Mutations in a nanobody against Gar1

The target was the H/ACA RNA-protein complex protein Gar1, from Thermoprotei.

Target sequence: MRPIGKVRLFTRNKNLLVEAGEVPEIGEKVYDEKMAVVGYVYDVIGPVSAPFVLVKVDESRWKPEAFIGKILYWKGSPRRNGKKKRGVKTHVGR

Starting nanobody, numbered sequentially along the chain: DVQLVESGGGLVQPGGSLRLSCAASESIIRINAMAWYRQGPGEQRELVAVILSGGDIGYADSVKGRFTISRDNAKNMVYLLMSNLRPEDTAVYYCNRGWGEPWGQGTQVTVSS

Folding the sequences together gives this model.
Amino acid sequence: MRPIGKVRLFTRNKNLLVEAGEVPEIGEKVYDEKMAVVGYVYDVIGPVSAPFVLVKVDESRWKPEAFIGKILYWKGSPRRNGKKKRGVKTHVGR
Amino acid sequence: DVQLVESGGGLVQPGGSLRLSCAASESIIRINAMAWYRQGPGEQRELVAVILSGGDIGYADSVKGRFTISRDNAKNMVYLLMSNLRPEDTAVYYCNRGWGEPWGQGTQVTVSS
């Protein structure tokens, strides 16, 4: 598990804005400190020097306001010799 | 790429109001998120407010109930209406959009009696 960053605010529609040190790919699952699934990466906003990750929360399980000030996590990308390879065999095989 | 120019800052007394403007050089209709940030003296830059293309809005707790973000896609404008201003709102205010865009010059807001 790798930290994304600290939750700074939530929106009227219950999306979280996470001040990110690392930026996951859109669609990646997002976890709390207990490794429970919180939701997924919906979008990334802000400049490269200070990005925010927009997280869509599973509202049936969570109250978004409870995450303010908390750190959220992701699994990270697969590693390979410092260079990306594929996720599905055919597109990564190189 | 859209260039953004902030304006509307100034010196105001506590309790006063200001409206900040953010003019885009190109259409913003396809930009999902527009946001205001601020950086006070000796402080780190912080997110103040965000507005999404679908109308979803978020505010930092420190400004909730006092500030209003809005966007006018037809005019390529984003606004921050600031009410009941306090000395701790003194900062340079920045407008920004999605991933990859550099910071603009900002607009100075000073709240002082």

All structures and binding outcomes here were predicted by computation, and none was measured in an experiment.

1. L52T and I57Y in CDR2, with G100K in CDR3, outperformed the starting nanobody in silico. Y57 kept the backbone hydrogen bond that I57 had made with target R12, adding packing and further hydrogen bonding to that loop residue. T52 only grazed target L54, where leucine had packed, and position 100 stayed peripheral. The pose shifted, bringing binder N32 and A33 onto target Y42 and D43. No single mutation could be credited, and all three were carried forward in the current lead.

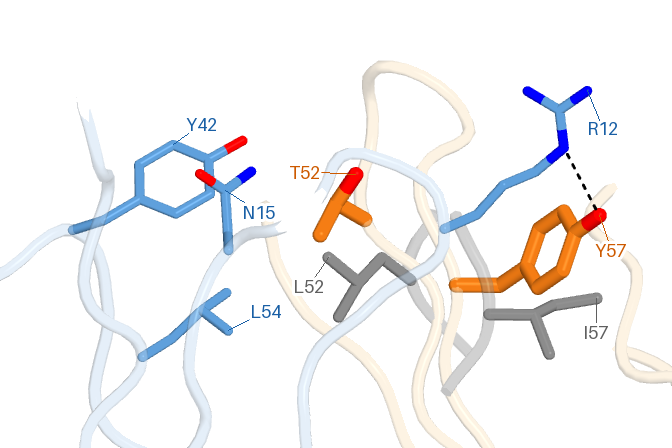
I57Y and L52T near target R12, N15, Y42 and L54, with old side chains in gray, new ones in orange and target residues in blue. In every panel, a dashed line is a polar contact in that particular model; the text counts only contacts that most of the models share.

2. G98K in CDR3 was predicted to diminish binding. Glycine had lain lightly against target V44, I45 and G46. Lysine packed on V44, but binder N32 and A33 lost their packing on target Y42 and D43, suggesting that making room for a side chain disturbed the neighboring CDR1. The mutation was dropped.

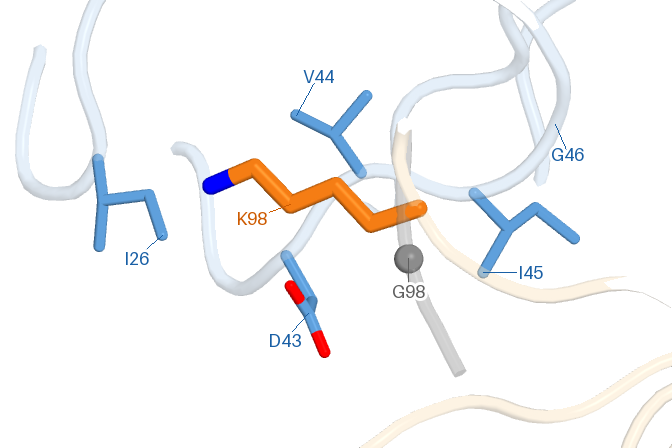
G98K beside target I26, D43, V44, I45 and G46.

3. With Y57T in CDR2 and W99L and K100W in CDR3, predicted binding was weaker. T57 retained only the backbone bond to target R12. W99 had packed on target V23, V44, I45, V48 and P51 and hydrogen-bonded to the nearby backbone, whereas leucine reached just V44 and V48. A new backbone bond from W100 to target G46 apparently did not make up for these losses, and the current lead stood.

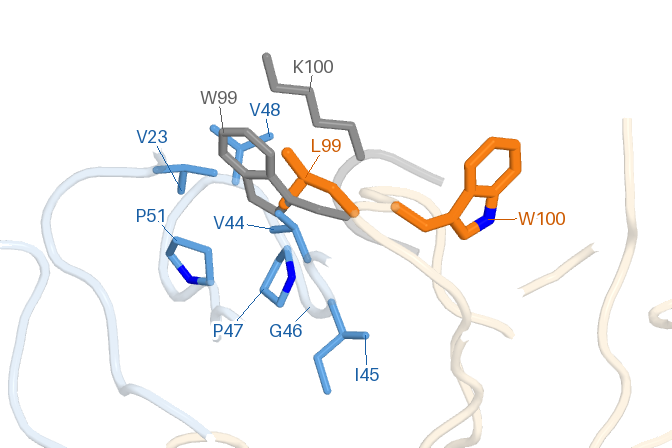
W99L and K100W near target V23, V44, I45, G46, P47, V48 and P51.

4. W99I alone underperformed the current lead by a wide margin in silico and was discarded. Isoleucine still packed on target V44, V48 and P51, but lost V23, I45 and the hydrogen bonds to the target backbone. This hydrophobic patch seemed to need tryptophan's broad ring and its NH donor, neither of which an aliphatic side chain supplies.

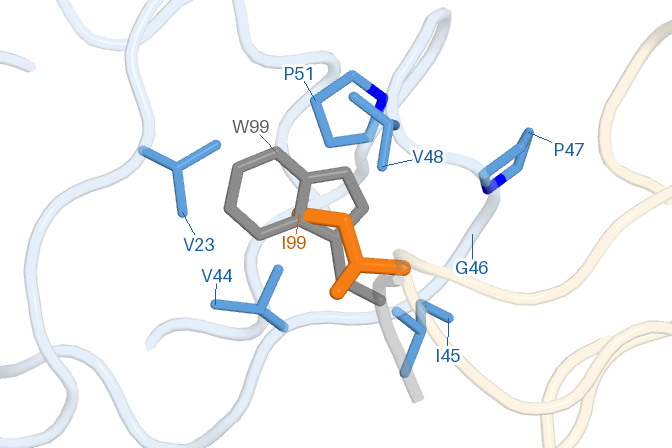
W99I among target V23, V44, I45, G46, P47, V48 and P51.

5. The G98P variant was expected to be a much weaker binder and was not kept. Proline packed on target I45, which glycine had only brushed, but binder A33 lost its backbone bond and packing with target D43, and binder N32 left target Y42. The ring's bulk and restricted backbone probably suited this spot poorly.

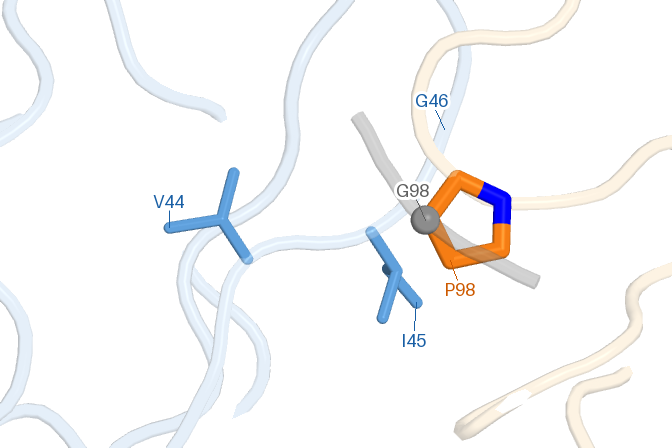
G98P next to target V44, I45 and G46.

6. Y57I, restoring the original CDR2 residue, weakened predicted binding. Isoleucine kept the backbone bond and packing with target R12 but lacked tyrosine's additional hydrogen bond. The pose also shifted, and binder A33 came away from target D43. This suggested that the polar aromatic side chain had contributed to the gain in variant 1, and Y57 stayed.

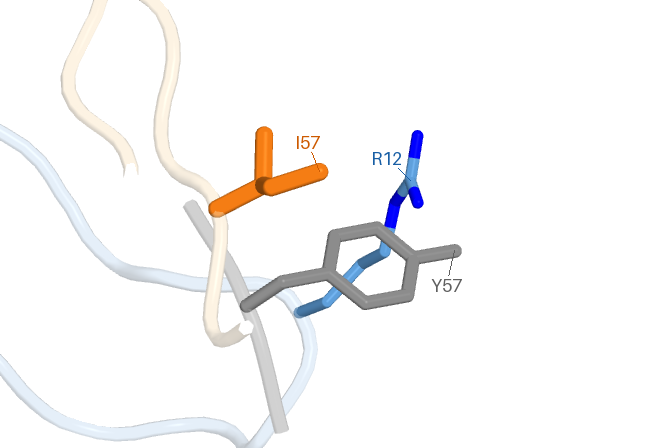
Y57I beside target R12.

7. N96V in CDR3 was predicted to boost binding. Asparagine had made no consistent contact, whereas valine packed on I45 in a target strand. Binder A33 and A35 also settled against I45 as binder V50 and W99 left it. A small nonpolar side chain was plausibly a better partner for this isoleucine than a polar amide. The variant became the current lead.

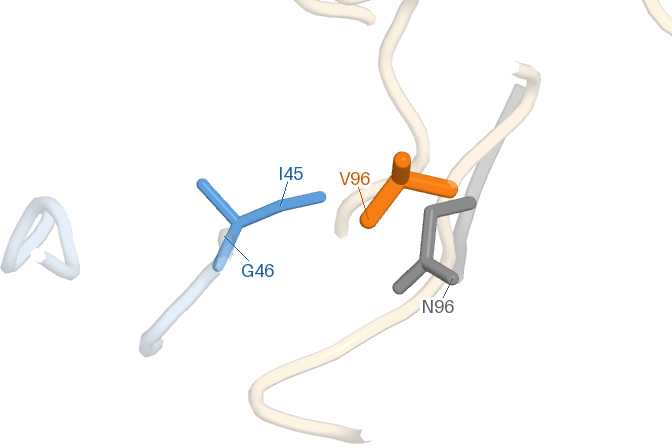
N96V near target I45 and G46.

8. E101G in CDR3 underperformed in silico. Glutamate had packed on target loop residues P47 and V48 and hydrogen-bonded to the V48 backbone, while glycine made no lasting contact. Binder W99 also lost its bond to the target P47 backbone. Removing the side chain may have loosened CDR3, and E101 was retained.

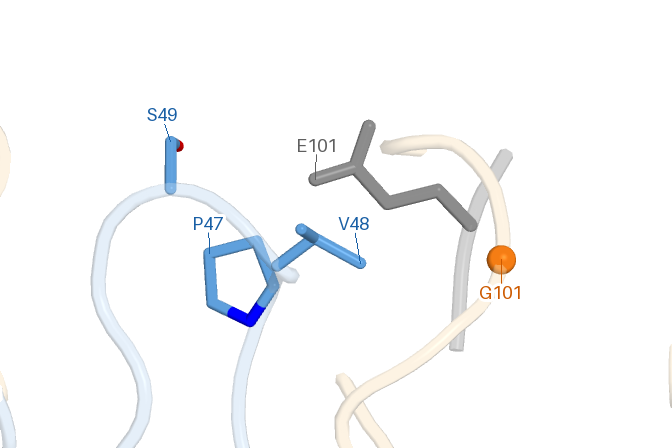
E101G near target P47, V48 and S49.

9. Predicted binding was much weaker with G98Y. In the current lead, G98 made a backbone hydrogen bond with target G46. Tyrosine lost it and merely skimmed V44, I45 and G46, while binder W99 lost its packing on target V23 and its bonds to the P47 and V48 backbone. The ring likely prevented a close approach, so glycine remained.

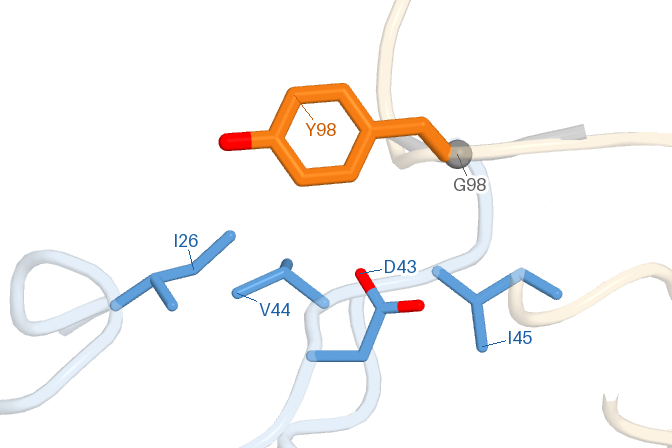
G98Y beside target I26, D43, V44 and I45.

10. G98E was predicted to diminish binding sharply and was set aside. The backbone bond from this position to target G46 disappeared again, though binder R97 formed one, and the new carboxylate lay close to target D43. Charge repulsion may have added to the cost, but positive and neutral replacements had also fared badly, pointing to a general need for glycine.

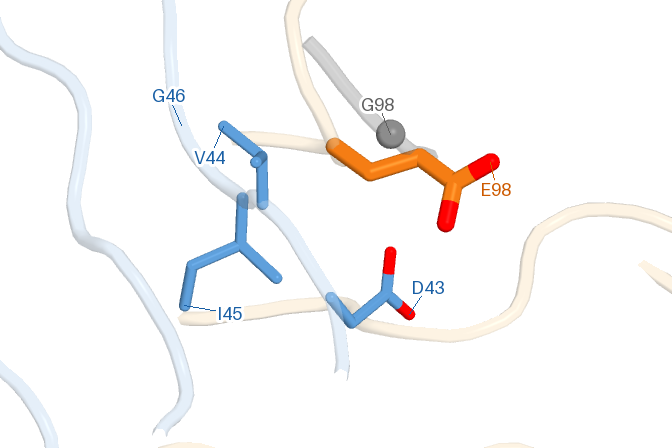
G98E near target D43, V44, I45 and G46.

11. Y59W in CDR2, combined with G98V and E101Y in CDR3, gave a variant expected to be a far weaker binder. No reliable pose emerged, so its contacts could not explain the result. Previously, Y59 had grazed target L9, G98 had bonded to target G46, and E101 had rested on target P47 and V48. Losing glycine was a plausible but unisolated cause, and none of the mutations was kept.

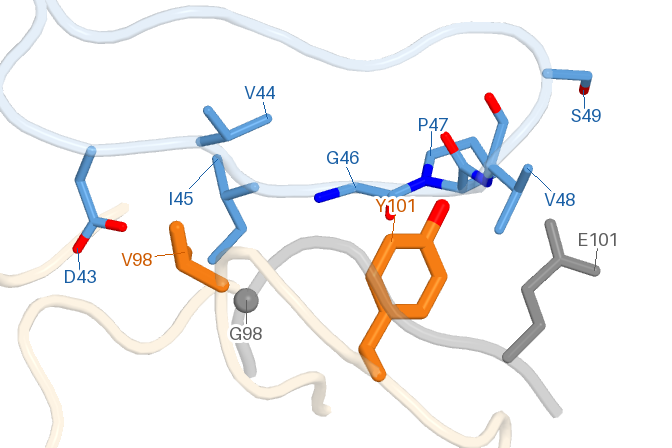
E101Y and G98V, with the variant laid onto the earlier design's pose, near target D43, V44, I45, G46, P47, V48 and S49.

12. D56S in CDR2 underperformed heavily in silico. Aspartate had hydrogen-bonded to target T11 and N15 and to the backbone of R12 and N13, while packing on T11 and N13. Serine kept only a bond to N13. The pose shifted, and binder N32 and A33 lost their bonds to target D43. A short hydroxyl side chain apparently could not replace a carboxylate surrounded by donors, so D56 stayed.

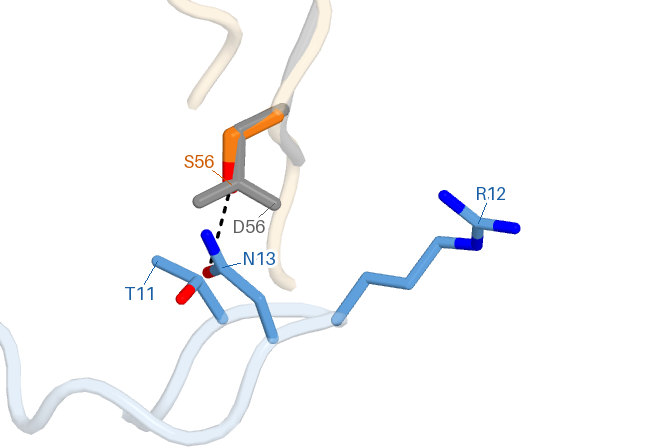
D56S, with the old binder laid onto the new pose, near target T11, R12 and N13.

13. The CDR2 variant G58A was expected to be a stronger binder. Glycine had made only glancing contact with target strand residues L9 and T11, and alanine packed on T11, its methyl group probably filling a small gap. Binder E101 lost its contacts with target P47 and V48, implying that these were not essential. This variant became the current lead.

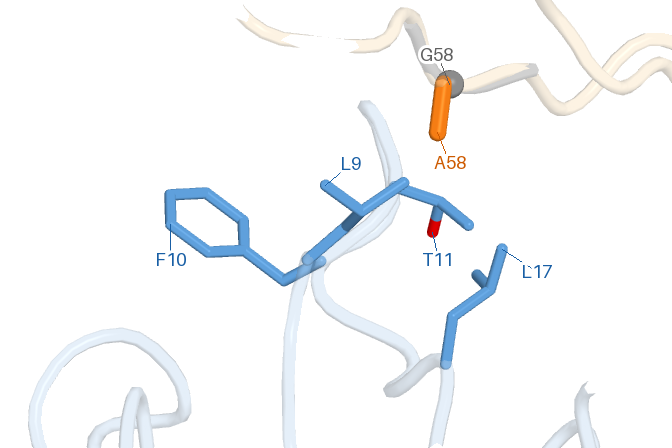
G58A against target L9, F10, T11 and L17.

14. A33L in CDR1, Y57L in CDR2 and G98F in CDR3 together made predicted binding much weaker. L33 packed on target D43, I45 and L54 but lost alanine's backbone bond to D43. L57 kept only the backbone bond to target R12. F98 gave up the bond to target G46, and binder W99 lost its bonds to the target P47 and V48 backbone. Added hydrophobic bulk seemed a poor trade for these hydrogen bonds, though the individual effects were not separated. The current lead was unchanged.

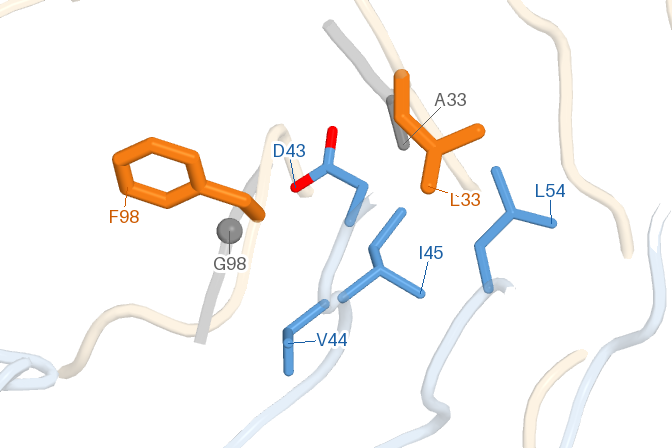
A33L and G98F near target D43, V44, I45 and L54.

15. V50R and D56E in CDR2, with G98I in CDR3, were predicted to diminish binding greatly and were discarded. The variant had no dependable pose from which to read contacts. V50 had only brushed target L17, but D56 and G98 had both been hydrogen-bonded to the target and had proved sensitive to replacement. Any of the three mutations could have contributed.

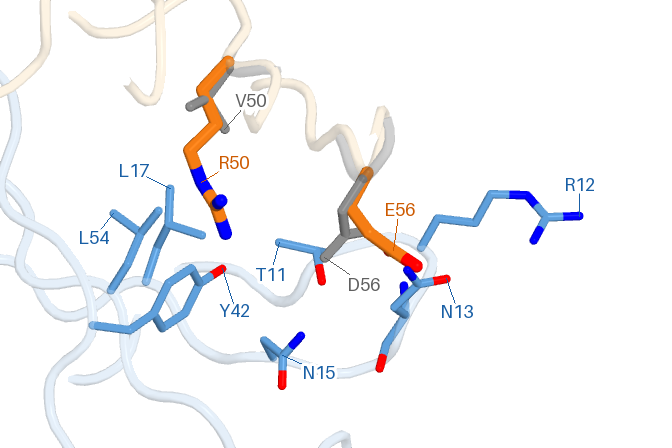
D56E and V50R, with the variant laid onto the earlier design's pose, near target T11, R12, N13, N15, L17, Y42 and L54.

16. Y57R in CDR2, with R97Q and K100E in CDR3, markedly underperformed the current lead in silico. R57 kept the backbone bond to target R12 but lost tyrosine's other contacts, and it placed a positive charge beside another. Q97 lost arginine's faint contact with target I45, while position 100 stayed peripheral. Binder N32 and A33 also lost contacts with target D43. The cause was not isolated, and all three were dropped.

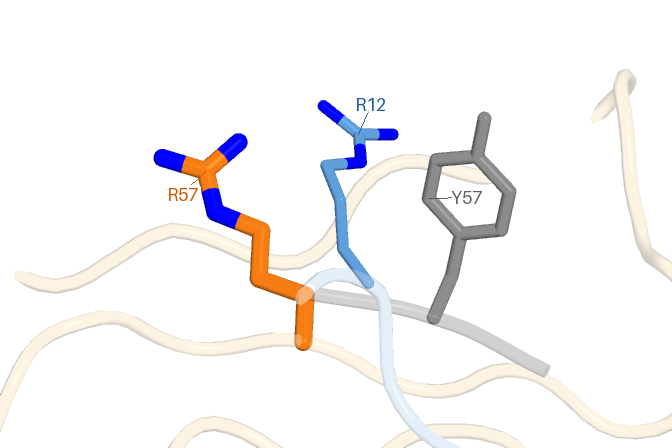
Y57R beside target R12.

17. With A35V in CDR1, predicted binding was far weaker. Alanine had packed on target I45, yet the larger valine hardly reached it. The pose shifted, separating binder A33 from target D43 and breaking the bond from binder W99 to the target P47 backbone. The branched side chain probably did not fit the original arrangement, and A35 was kept.

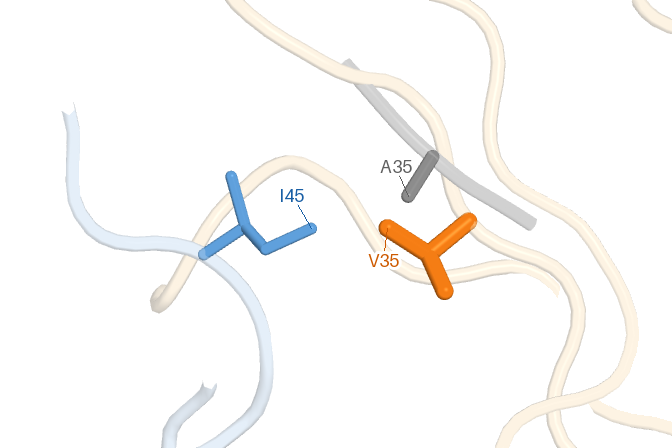
A35V next to target I45.

The best design overall was variant 13, carrying L52T, I57Y, G58A, N96V and G100K. It was expected to be a much stronger binder than the starting nanobody, and its interface was modelled with confidence.

Final sequence: DVQLVESGGGLVQPGGSLRLSCAASESIIRINAMAWYRQGPGEQRELVAVITSGGDYAYADSVKGRFTISRDNAKNMVYLLMSNLRPEDTAVYYCVRGWKEPWGQGTQVTVSS

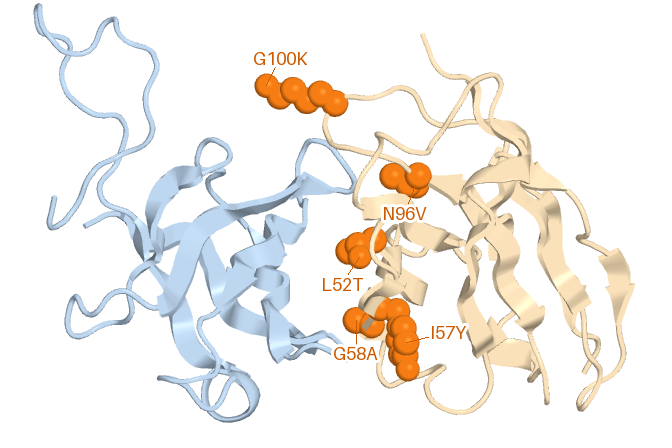
The whole final complex, with the target in pale blue, the binder in pale orange and side chains that differ from the start as orange spheres.

The predictions favored a binder that held two regions of Gar1. Around target T11 to N15, they favored aspartate at binder position 56 to accept hydrogen bonds, tyrosine at 57 to pack and bond with target R12, and alanine at 58 against target T11. Along target D43 to P51, they favored tryptophan at binder position 99 for the hydrophobic patch and nearby backbone, glycine at 98 to approach target G46, and small nonpolar residues near target I45, namely alanine at 35 and valine at 96. Binder N32 and A33 held target D43, while framework residues Y37 and W103 covered target G46 and P47, and framework L47 met target F52.

The predictions argued against any of the side chains tried at binder position 98, aliphatic replacements for W99 or Y57, serine at 56, extra bulk at 35 and glycine at 101. New packing tended not to pay off when it came at the expense of hydrogen bonds to target D43 or to the G46 to V48 backbone.